Mutations in a nanobody designed against a carboxymuconolactone decarboxylase family protein

The target was a carboxymuconolactone decarboxylase family protein from an Alphaproteobacteria bacterium.

Target sequence: MNRWLLTKLLEWGKTQIGDVNMDYAYHLRDVAPSRLWRFSMIKVVEGNRKFTPADAYHTAGMAAAMVEDCGPCVQIHVNLALKDGVGADVLRALAARQLDKVPPHVALAFRYGEAVSRGEMADDMRDAIRKLWGEKGLIELAFVIATARFYPGLKRGLGFAHTCERVVVNDRVTPTAKVA

Starting nanobody (VHH), numbered sequentially along the chain: QVQLVESGGGSVQAGGSLRLSCAASGNISDFFAMGWFRQGPGKEREGVASILIKVGLTYYTDSVKGRFTISQDNAKNTIYLQMNSLKPEDTAMYFCAGTKDPRVSTRYVSDLDYWGRGTQVTVSS

Predicted starting complex, target first:
Amino acid sequence: MNRWLLTKLLEWGKTQIGDVNMDYAYHLRDVAPSRLWRFSMIKVVEGNRKFTPADAYHTAGMAAAMVEDCGPCVQIHVNLALKDGVGADVLRALAARQLDKVPPHVALAFRYGEAVSRGEMADDMRDAIRKLWGEKGLIELAFVIATARFYPGLKRGLGFAHTCERVVVNDRVTPTAKVA
Amino acid sequence: QVQLVESGGGSVQAGGSLRLSCAASGNISDFFAMGWFRQGPGKEREGVASILIKVGLTYYTDSVKGRFTISQDNAKNTIYLQMNSLKPEDTAMYFCAGTKDPRVSTRYVSDLDYWGRGTQVTVSS
Repeated sequence: MNRWLLTKLLEWGKTQIGDVNMDYAYHLRDVAPSRLWRFSMIKVVEGNRKFTPADAYHTAGMAAAMVEDCGPCVQIHVNLALKDGVGADVLRALAARQLDKVPPHVALAFRYGEAVSRGEMADDMRDAIRKLWGEKGLIELAFVIATARFYPGLKRGLGFAHTCERVVVNDRVTPTAKVA
Repeated sequence: QVQLVESGGGSVQAGGSLRLSCAASGNISDFFAMGWFRQGPGKEREGVASILIKVGLTYYTDSVKGRFTISQDNAKNTIYLQMNSLKPEDTAMYFCAGTKDPRVSTRYVSDLDYWGRGTQVTVSS
């Protein structure tokens, strides 16, 4: 794969997800460019949001990134949520794990993202999600959680991991809650 | 077209209670969410409480938590807002609203497709 073309792909990606650490992706460009090209297809696998509200959808991914303790990953989910119209107040509350301060469907999505990412029992949460958004909505959330967890795992394997201590929401720095 | 009709508004002294009702002309189980919004003098309409009809989960704005309770009665196709420990700042026109669209957050006026005409609540000091 052409290094110049991959560089353009990465620079375009930065315009979409914001100013987050992408050193591992540039490393892949230099050492294993075919891996970087295949890696770019994860967004295709994730699919588009069609059946769930934006706040629940991005919350599930954000929760997964927080469980994985990946600061840049959490920041990406926050940036994409803002672009999709999710309120900054909701995102700040989620970063602090203040689930009593968010709508109940958002709190449900957060707990679901946490439980799935930890391998915990999620049966009651899946049942509620099915009642709210159907099986297609459940599948949508499951995929965003799975793809959200791909990046931290890869970064840890390559030695590019960064812990999650804070996130920026509309120029306000918010400490992130520690996950046990 | 489902119509929403509020009732139970009125005047009450601070510390008092009121119970608002919102009767739907159709089956409320067809809704994703229903809720209450209020608009005070010279203010924008704001969300007060909402309920996800299919699962019974509730949400309250911070200023009413612990004082207001939203509930549903599917047999009567009605939602309620029990308002306790009322304060003068609760004075507003209260609107019942709902949506059948499961893809919206239900926090914003633009998320709701069905609106009642409102009922006035006045709390005197």

Each effect described here rests on a computed assessment of a predicted structure, and neither structures nor outcomes were measured.

1. Lys54Asp + Pro102Thr underperformed the starting design in silico. The first mutation reversed a charge in the binder's CDR2, and the second replaced a rigid proline in CDR3. Neither nanobody could be placed reliably on the target, so there were no contacts to explain the result. The starting design remained the running best.

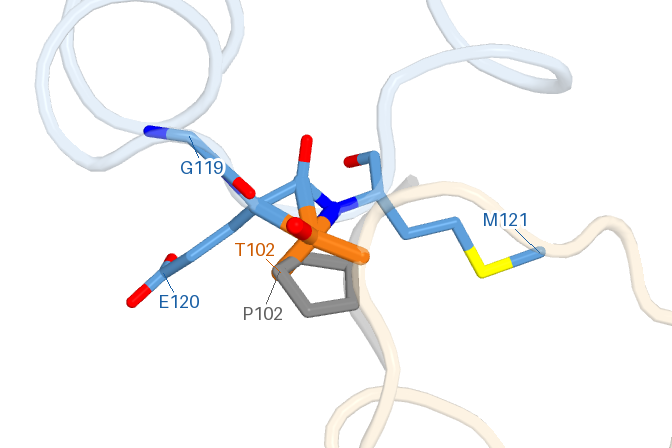
Pro102Thr near target Gly119, Glu120 and Met121, with the old binder laid onto the new pose, the old side chain in gray, the new one in orange and target residues in blue. The close-ups each come from a single predicted structure, whose polar contacts are dashed; the discussion ignores those that don't recur across predictions.

2. Ser105His was expected to be a weaker binder than the starting design. A bulkier imidazole ring replaced a small hydroxyl side chain in CDR3, but the placement on the target was uncertain both before and after. No interaction could be blamed, and the mutation was dropped.

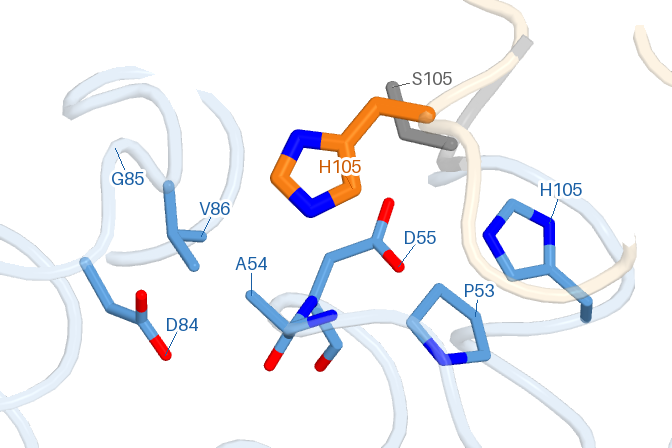
Ser105His with target Pro53, Ala54, Asp55 and His105 among the surrounding residues.

3. Thr58Val + Arg103Leu outperformed the starting design in silico and became the running best. The nanobody now had a well-defined position on the target. Leu103 in CDR3 lay against Phe51 and Thr52 of a target loop, while Val58 in CDR2 only grazed target Pro104. An uncharged, hydrophobic side chain plausibly suited the phenylalanine ring better than arginine had, although the two mutations were not tested separately.

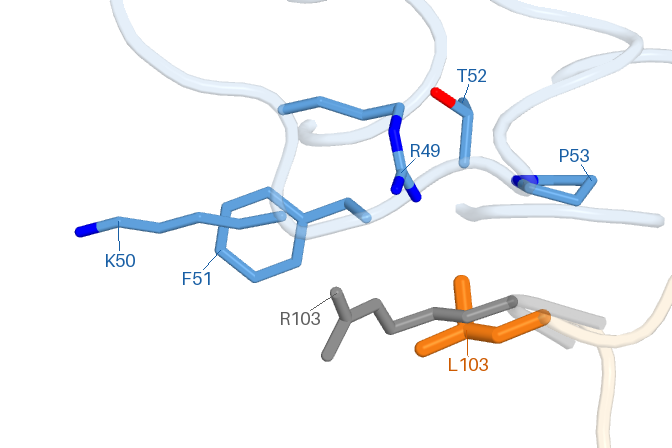
Arg103Leu beside the target segment from Arg49 to Pro53.

4. Leu103Lys was much less likely to bind, by the model, than the running best. Leucine had rested on target Phe51 and Thr52, whereas the lysine mutant had no dependable binding position. As with the original arginine, a positive charge was probably ill suited to this largely nonpolar patch, which follows target Arg49 and Lys50. Leu103 was retained.

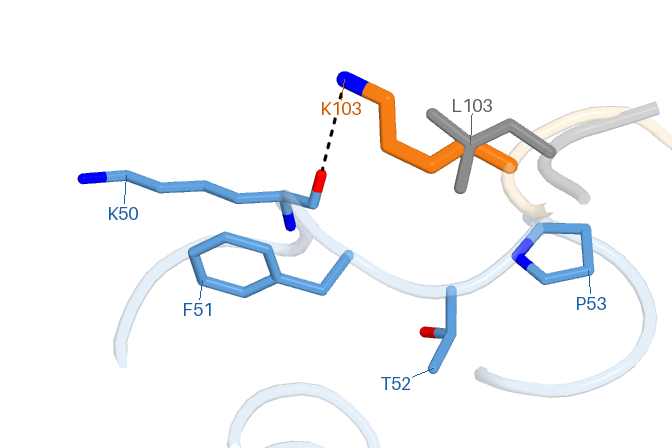
Leu103Lys with target Lys50, Phe51, Thr52 and Pro53.

5. Leu103Met was expected to be a stronger binder and took over as the running best. Methionine kept the packing against target Phe51 and Thr52 and also met Pro53. Its side chain is hydrophobic like that of leucine, but unbranched and more flexible, which may have let it follow the surface of this loop more closely without bringing in a charge.

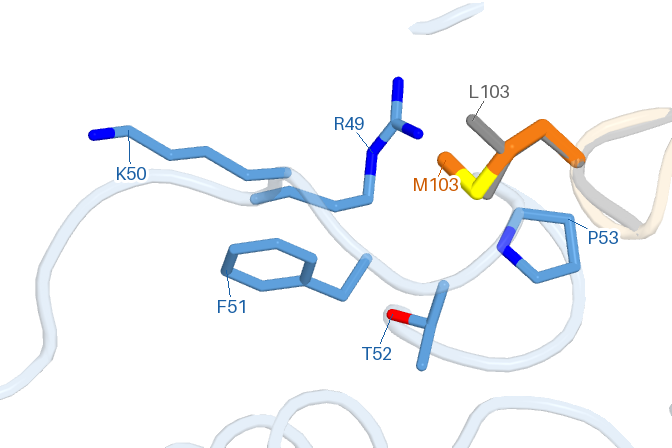
Leu103Met alongside target residues Arg49 to Pro53.

6. Val104Ser outperformed the running best in silico and was carried forward. At this CDR3 position, valine and serine both made only glancing contact with target Pro53 and His105, so the contacts did not account for the gain. A small polar residue may have been easier to accommodate in the binder's loop. The running best now carried Val58, Met103 and Ser104.

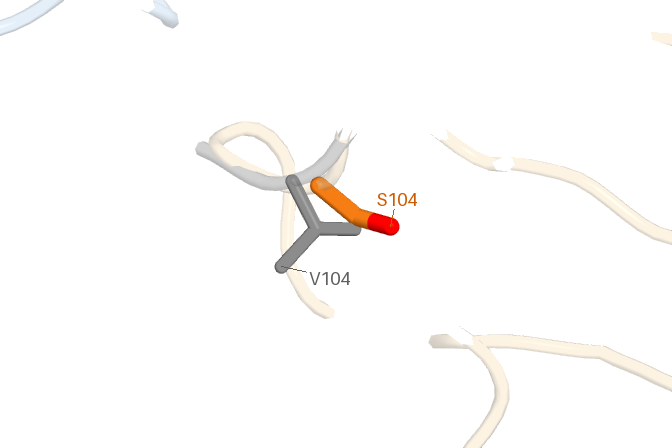
Val104Ser, with no target residue close enough to be drawn.

7. Thr106Ser was less likely to bind, by the model, and was not kept. Thr106 in CDR3 had brushed target Pro103 and His105, while serine touched only His105. The mutation preserved the hydroxyl but removed a methyl group, which may have supplied a little nonpolar contact with the proline or helped hold the binder's loop in shape.

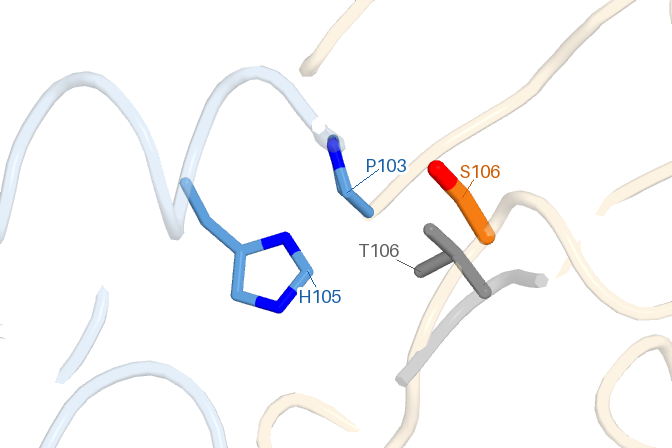
Thr106Ser with target Pro103 and His105.

8. Met103Leu, a reversion made with Ser104 now in place, underperformed the running best in silico. This time leucine lay against the same target residues as methionine: Phe51, Thr52 and Pro53. Reaching Pro53 therefore did not by itself explain the preference for methionine, which had now held in two backgrounds and perhaps reflected a finer difference in fit. Met103 stayed.

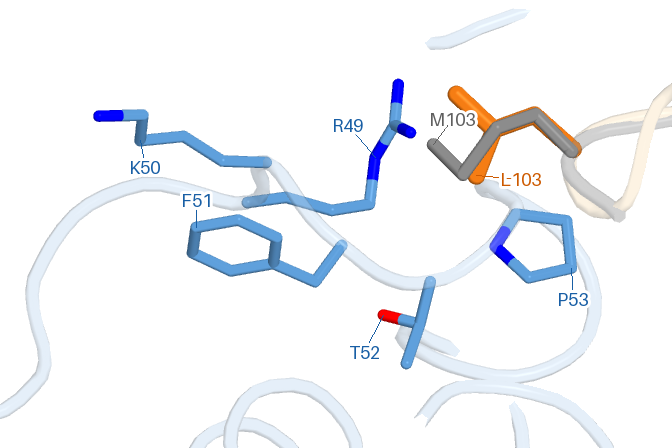
Met103Leu next to the target stretch from Arg49 to Pro53.

9. Met103Leu + Thr106Ser was expected to be a much weaker binder than the running best. Leu103 still covered target Phe51, Thr52 and Pro53, but Ser106 had no persistent contact with the target, where threonine had lightly touched Pro103 and His105. Binder Arg107 gained a hydrogen bond to the backbone of target Lys101, which evidently did not compensate. Each mutation had been unfavorable alone, and their costs appeared to accumulate. The pair was discarded.

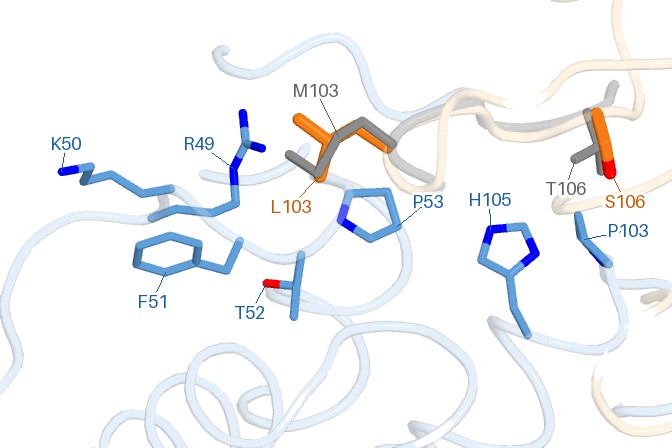
Met103Leu + Thr106Ser with target Phe51, Thr52, Pro53, Pro103 and His105 among the residues drawn.

10. Thr106Arg underperformed the running best by a wide margin in silico. In place of threonine's light contacts with target Pro103 and His105, Arg106 made a hydrogen bond through its backbone to target Asp55, without forming a salt bridge. Its neighbor in the binder, Arg107, stopped packing against target Val90. The long, charged side chain may have disturbed the seating of this part of CDR3, and Thr106 was kept.

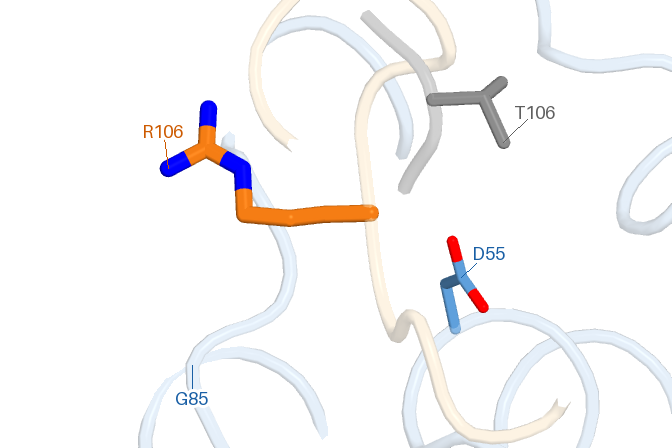
Thr106Arg near target Asp55 and Gly85, with the old binder laid onto the new pose.

11. Tyr59Trp + Ser105Asn was less likely to bind, by the model, and left the running best unchanged. Tyr59 in CDR2 had lain across target Lys101, Val102 and Pro104. Tryptophan kept only Pro104 of these and added a hydrogen bond to the backbone of target Asp100. Asn105 exchanged serine's faint contacts with target Asp55, Pro103 and His105 for a hydrogen bond to the backbone of target Ala54. Binder Arg107 again lost its packing on target Val90. The new hydrogen bonds seemed not to repay the lost packing, but the decline could not be assigned to either mutation.

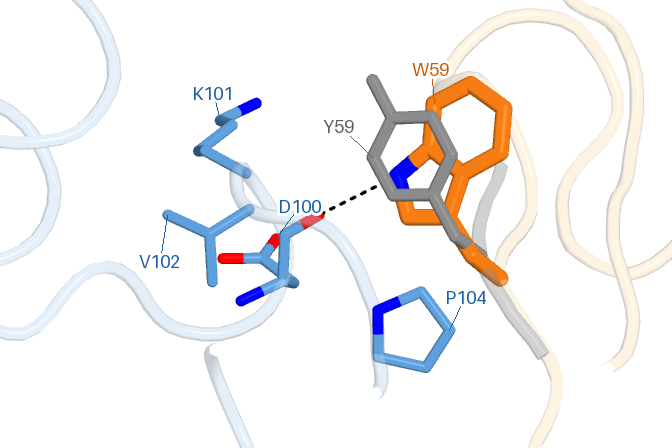
Tyr59Trp with target Asp100, Lys101, Val102 and Pro104.

12. Gly56Asp performed about as well as the running best in silico. Neither glycine nor aspartate at this CDR2 position kept any steady contact with the target. The added carboxylate presumably faced solvent, where it had little to gain or lose. The mutation was not adopted.

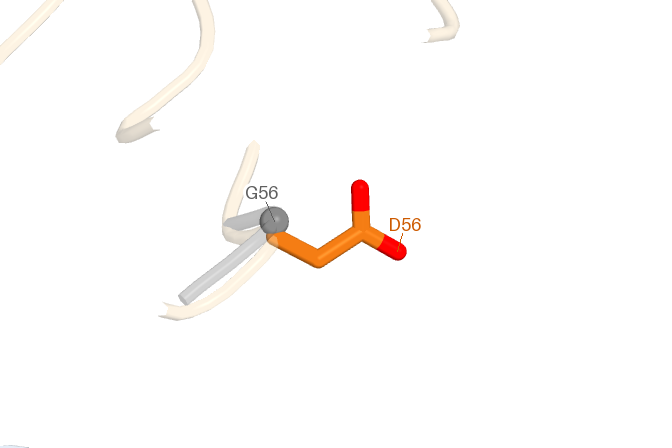
Gly56Asp, with no target residue within drawing range.

13. Tyr59Arg was expected to be a weaker binder than the running best. Arginine formed a hydrogen bond to the backbone of target Val102 and lay against target Pro103 and Pro104, but gave up tyrosine's packing on Lys101 and Val102. The flat, neutral tyrosine ring probably covered this target loop better, and a positive charge near target Lys101 may also have been unfavorable. Tyr59 was retained.

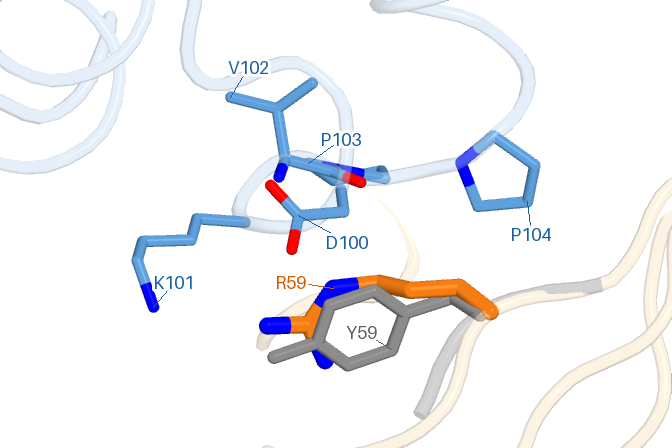
Tyr59Arg beside the target segment from Asp100 to Pro104.

14. Arg107Lys was about as likely to bind, by the model, as the running best. Lysine at this CDR3 position preserved the salt bridge to target Asp89 and the packing against target Val90. The contact with target Pro103 was lost, while binder Tyr108 gained a hydrogen bond to Asp89. Either long, positively charged side chain appeared able to serve here, and Arg107 remained in place.

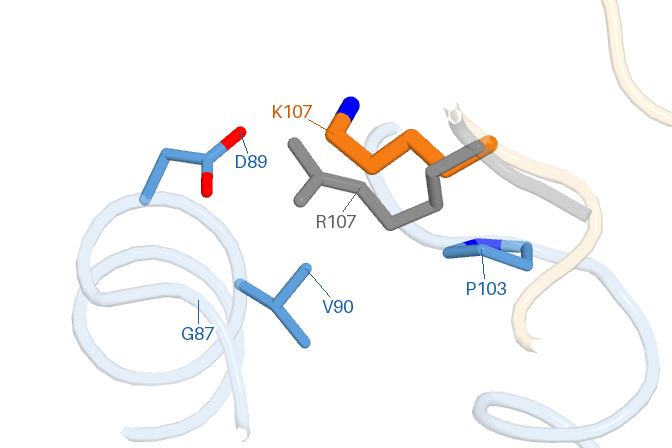
Arg107Lys with target Gly87, Asp89, Val90 and Pro103.

15. Ser104Asn underperformed in silico and was set aside. Like serine, asparagine only skimmed target Pro53 and His105, so the contacts gave no explanation. Serine had now done better than both a hydrophobic and a polar residue of larger size, which suggested that small size mattered more than polarity at this position.

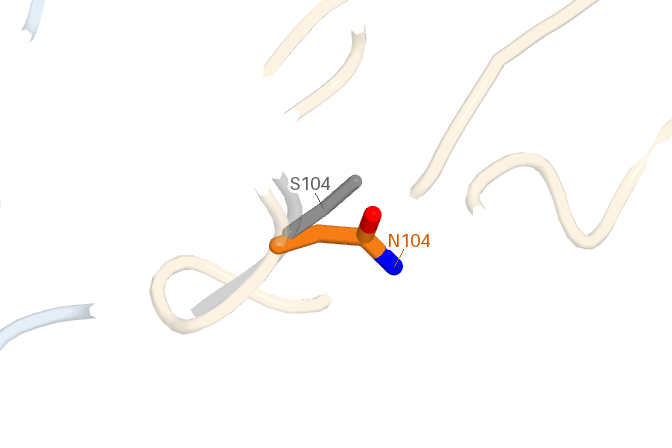
Ser104Asn, with no target residue near enough to be shown.

16. Leu57Gln was far less likely to bind, by the model, than the running best. Leu57 in CDR2 had packed against Leu108 on a target helix, whereas glutamine made only loose contact with target Pro104, Leu108 and Arg111. A polar amide was probably a poor substitute in a contact between two leucines, and the size of the decline pointed to this pairing as an important part of the interface. Leu57 was kept.

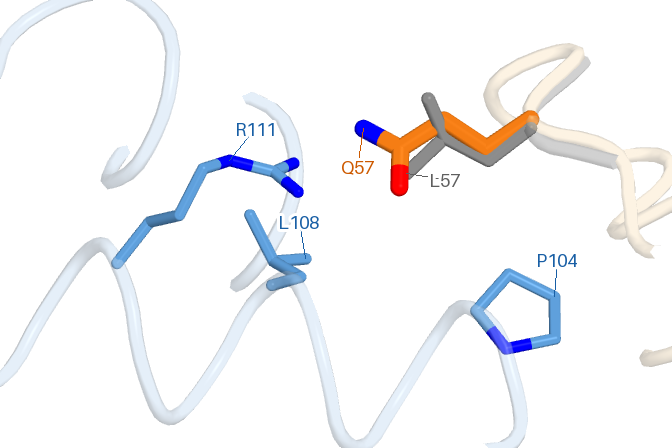
Leu57Gln with target Pro104, Leu108 and Arg111.

17. Leu52Phe + Leu57Asp was expected to be a far weaker binder and was rejected. In the running best, these two CDR2 leucines covered a largely hydrophobic helical surface, with Leu52 on target Pro104, His105 and Leu132, and Leu57 on target Leu108. The mutant could no longer be placed with confidence. A charge against Leu108 was a plausible cause, given the result with glutamine, but crowding by Phe52 could not be excluded.

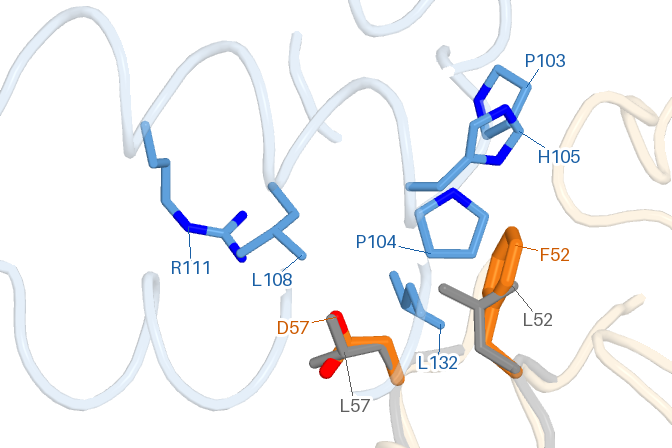
Leu52Phe + Leu57Asp with target Pro104, His105, Leu108 and Leu132 among the residues drawn, the mutant being laid onto the earlier design's pose.

18. Ser105His, now tested in a design with a defined binding position, again underperformed in silico. Serine had lightly touched target Asp55, Pro103 and His105, while histidine pressed against Asp55 alone. The firmer contact brought no benefit, perhaps because the larger ring fitted poorly between CDR3 and the target. Ser105 was retained.

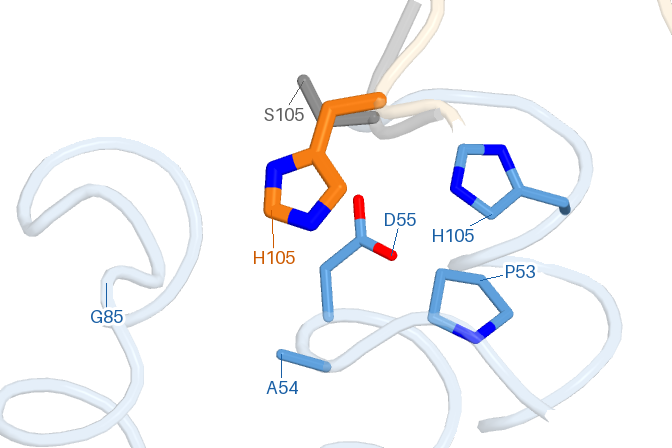
Ser105His with target Pro53, Ala54, Asp55, Gly85 and His105.

The best design overall was mutant 6, which differed from the start by Thr58Val + Arg103Met + Val104Ser. It was expected to be a much stronger binder than the starting nanobody and, unlike it, had a confidently predicted interface.

Final sequence: QVQLVESGGGSVQAGGSLRLSCAASGNISDFFAMGWFRQGPGKEREGVASILIKVGLVYYTDSVKGRFTISQDNAKNTIYLQMNSLKPEDTAMYFCAGTKDPMSSTRYVSDLDYWGRGTQVTVSS

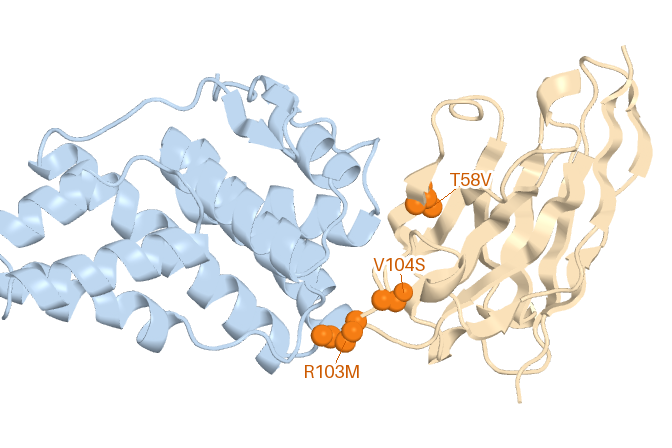
The whole final complex, with the target in pale blue, the binder in pale orange and the side chains that differ from the start as orange spheres.

Against this target, the predictions favored hydrophobic side chains on two surfaces. The target loop of Phe51, Thr52 and Pro53 called for an uncharged, nonpolar residue at binder position 103, with methionine ahead of leucine. The helical surface was covered by binder Leu57 on target Leu108 and binder Leu52 on target Pro104, His105 and Leu132. Binder Phe32 added packing on target His105, Leu132 and Trp133, and binder Val55 on target Ala128, Lys131 and Leu132, although neither was mutated. On the adjoining target loop, the predictions favored tyrosine at binder position 59, lying across Lys101, Val102 and Pro104.

Polar contacts completed the modelled interface. Binder position 107 paired with target Asp89 and packed on Val90, with arginine and lysine serving about equally. The backbone of binder Pro102 formed a hydrogen bond to target Trp133. In the binder's framework, Lys65 made a salt bridge to target Asp100 and Asp62 one to target Lys101, although Asp62 also lay near the like charge of Asp100; these framework positions were untested.

Where CDR3 touched the target only lightly, the predictions favored compact residues: serine at binder positions 104 and 105, and threonine at 106. They argued against a positive charge at 103, a polar residue at 57, larger side chains at 104 to 106, and trading existing packing for a new hydrogen bond.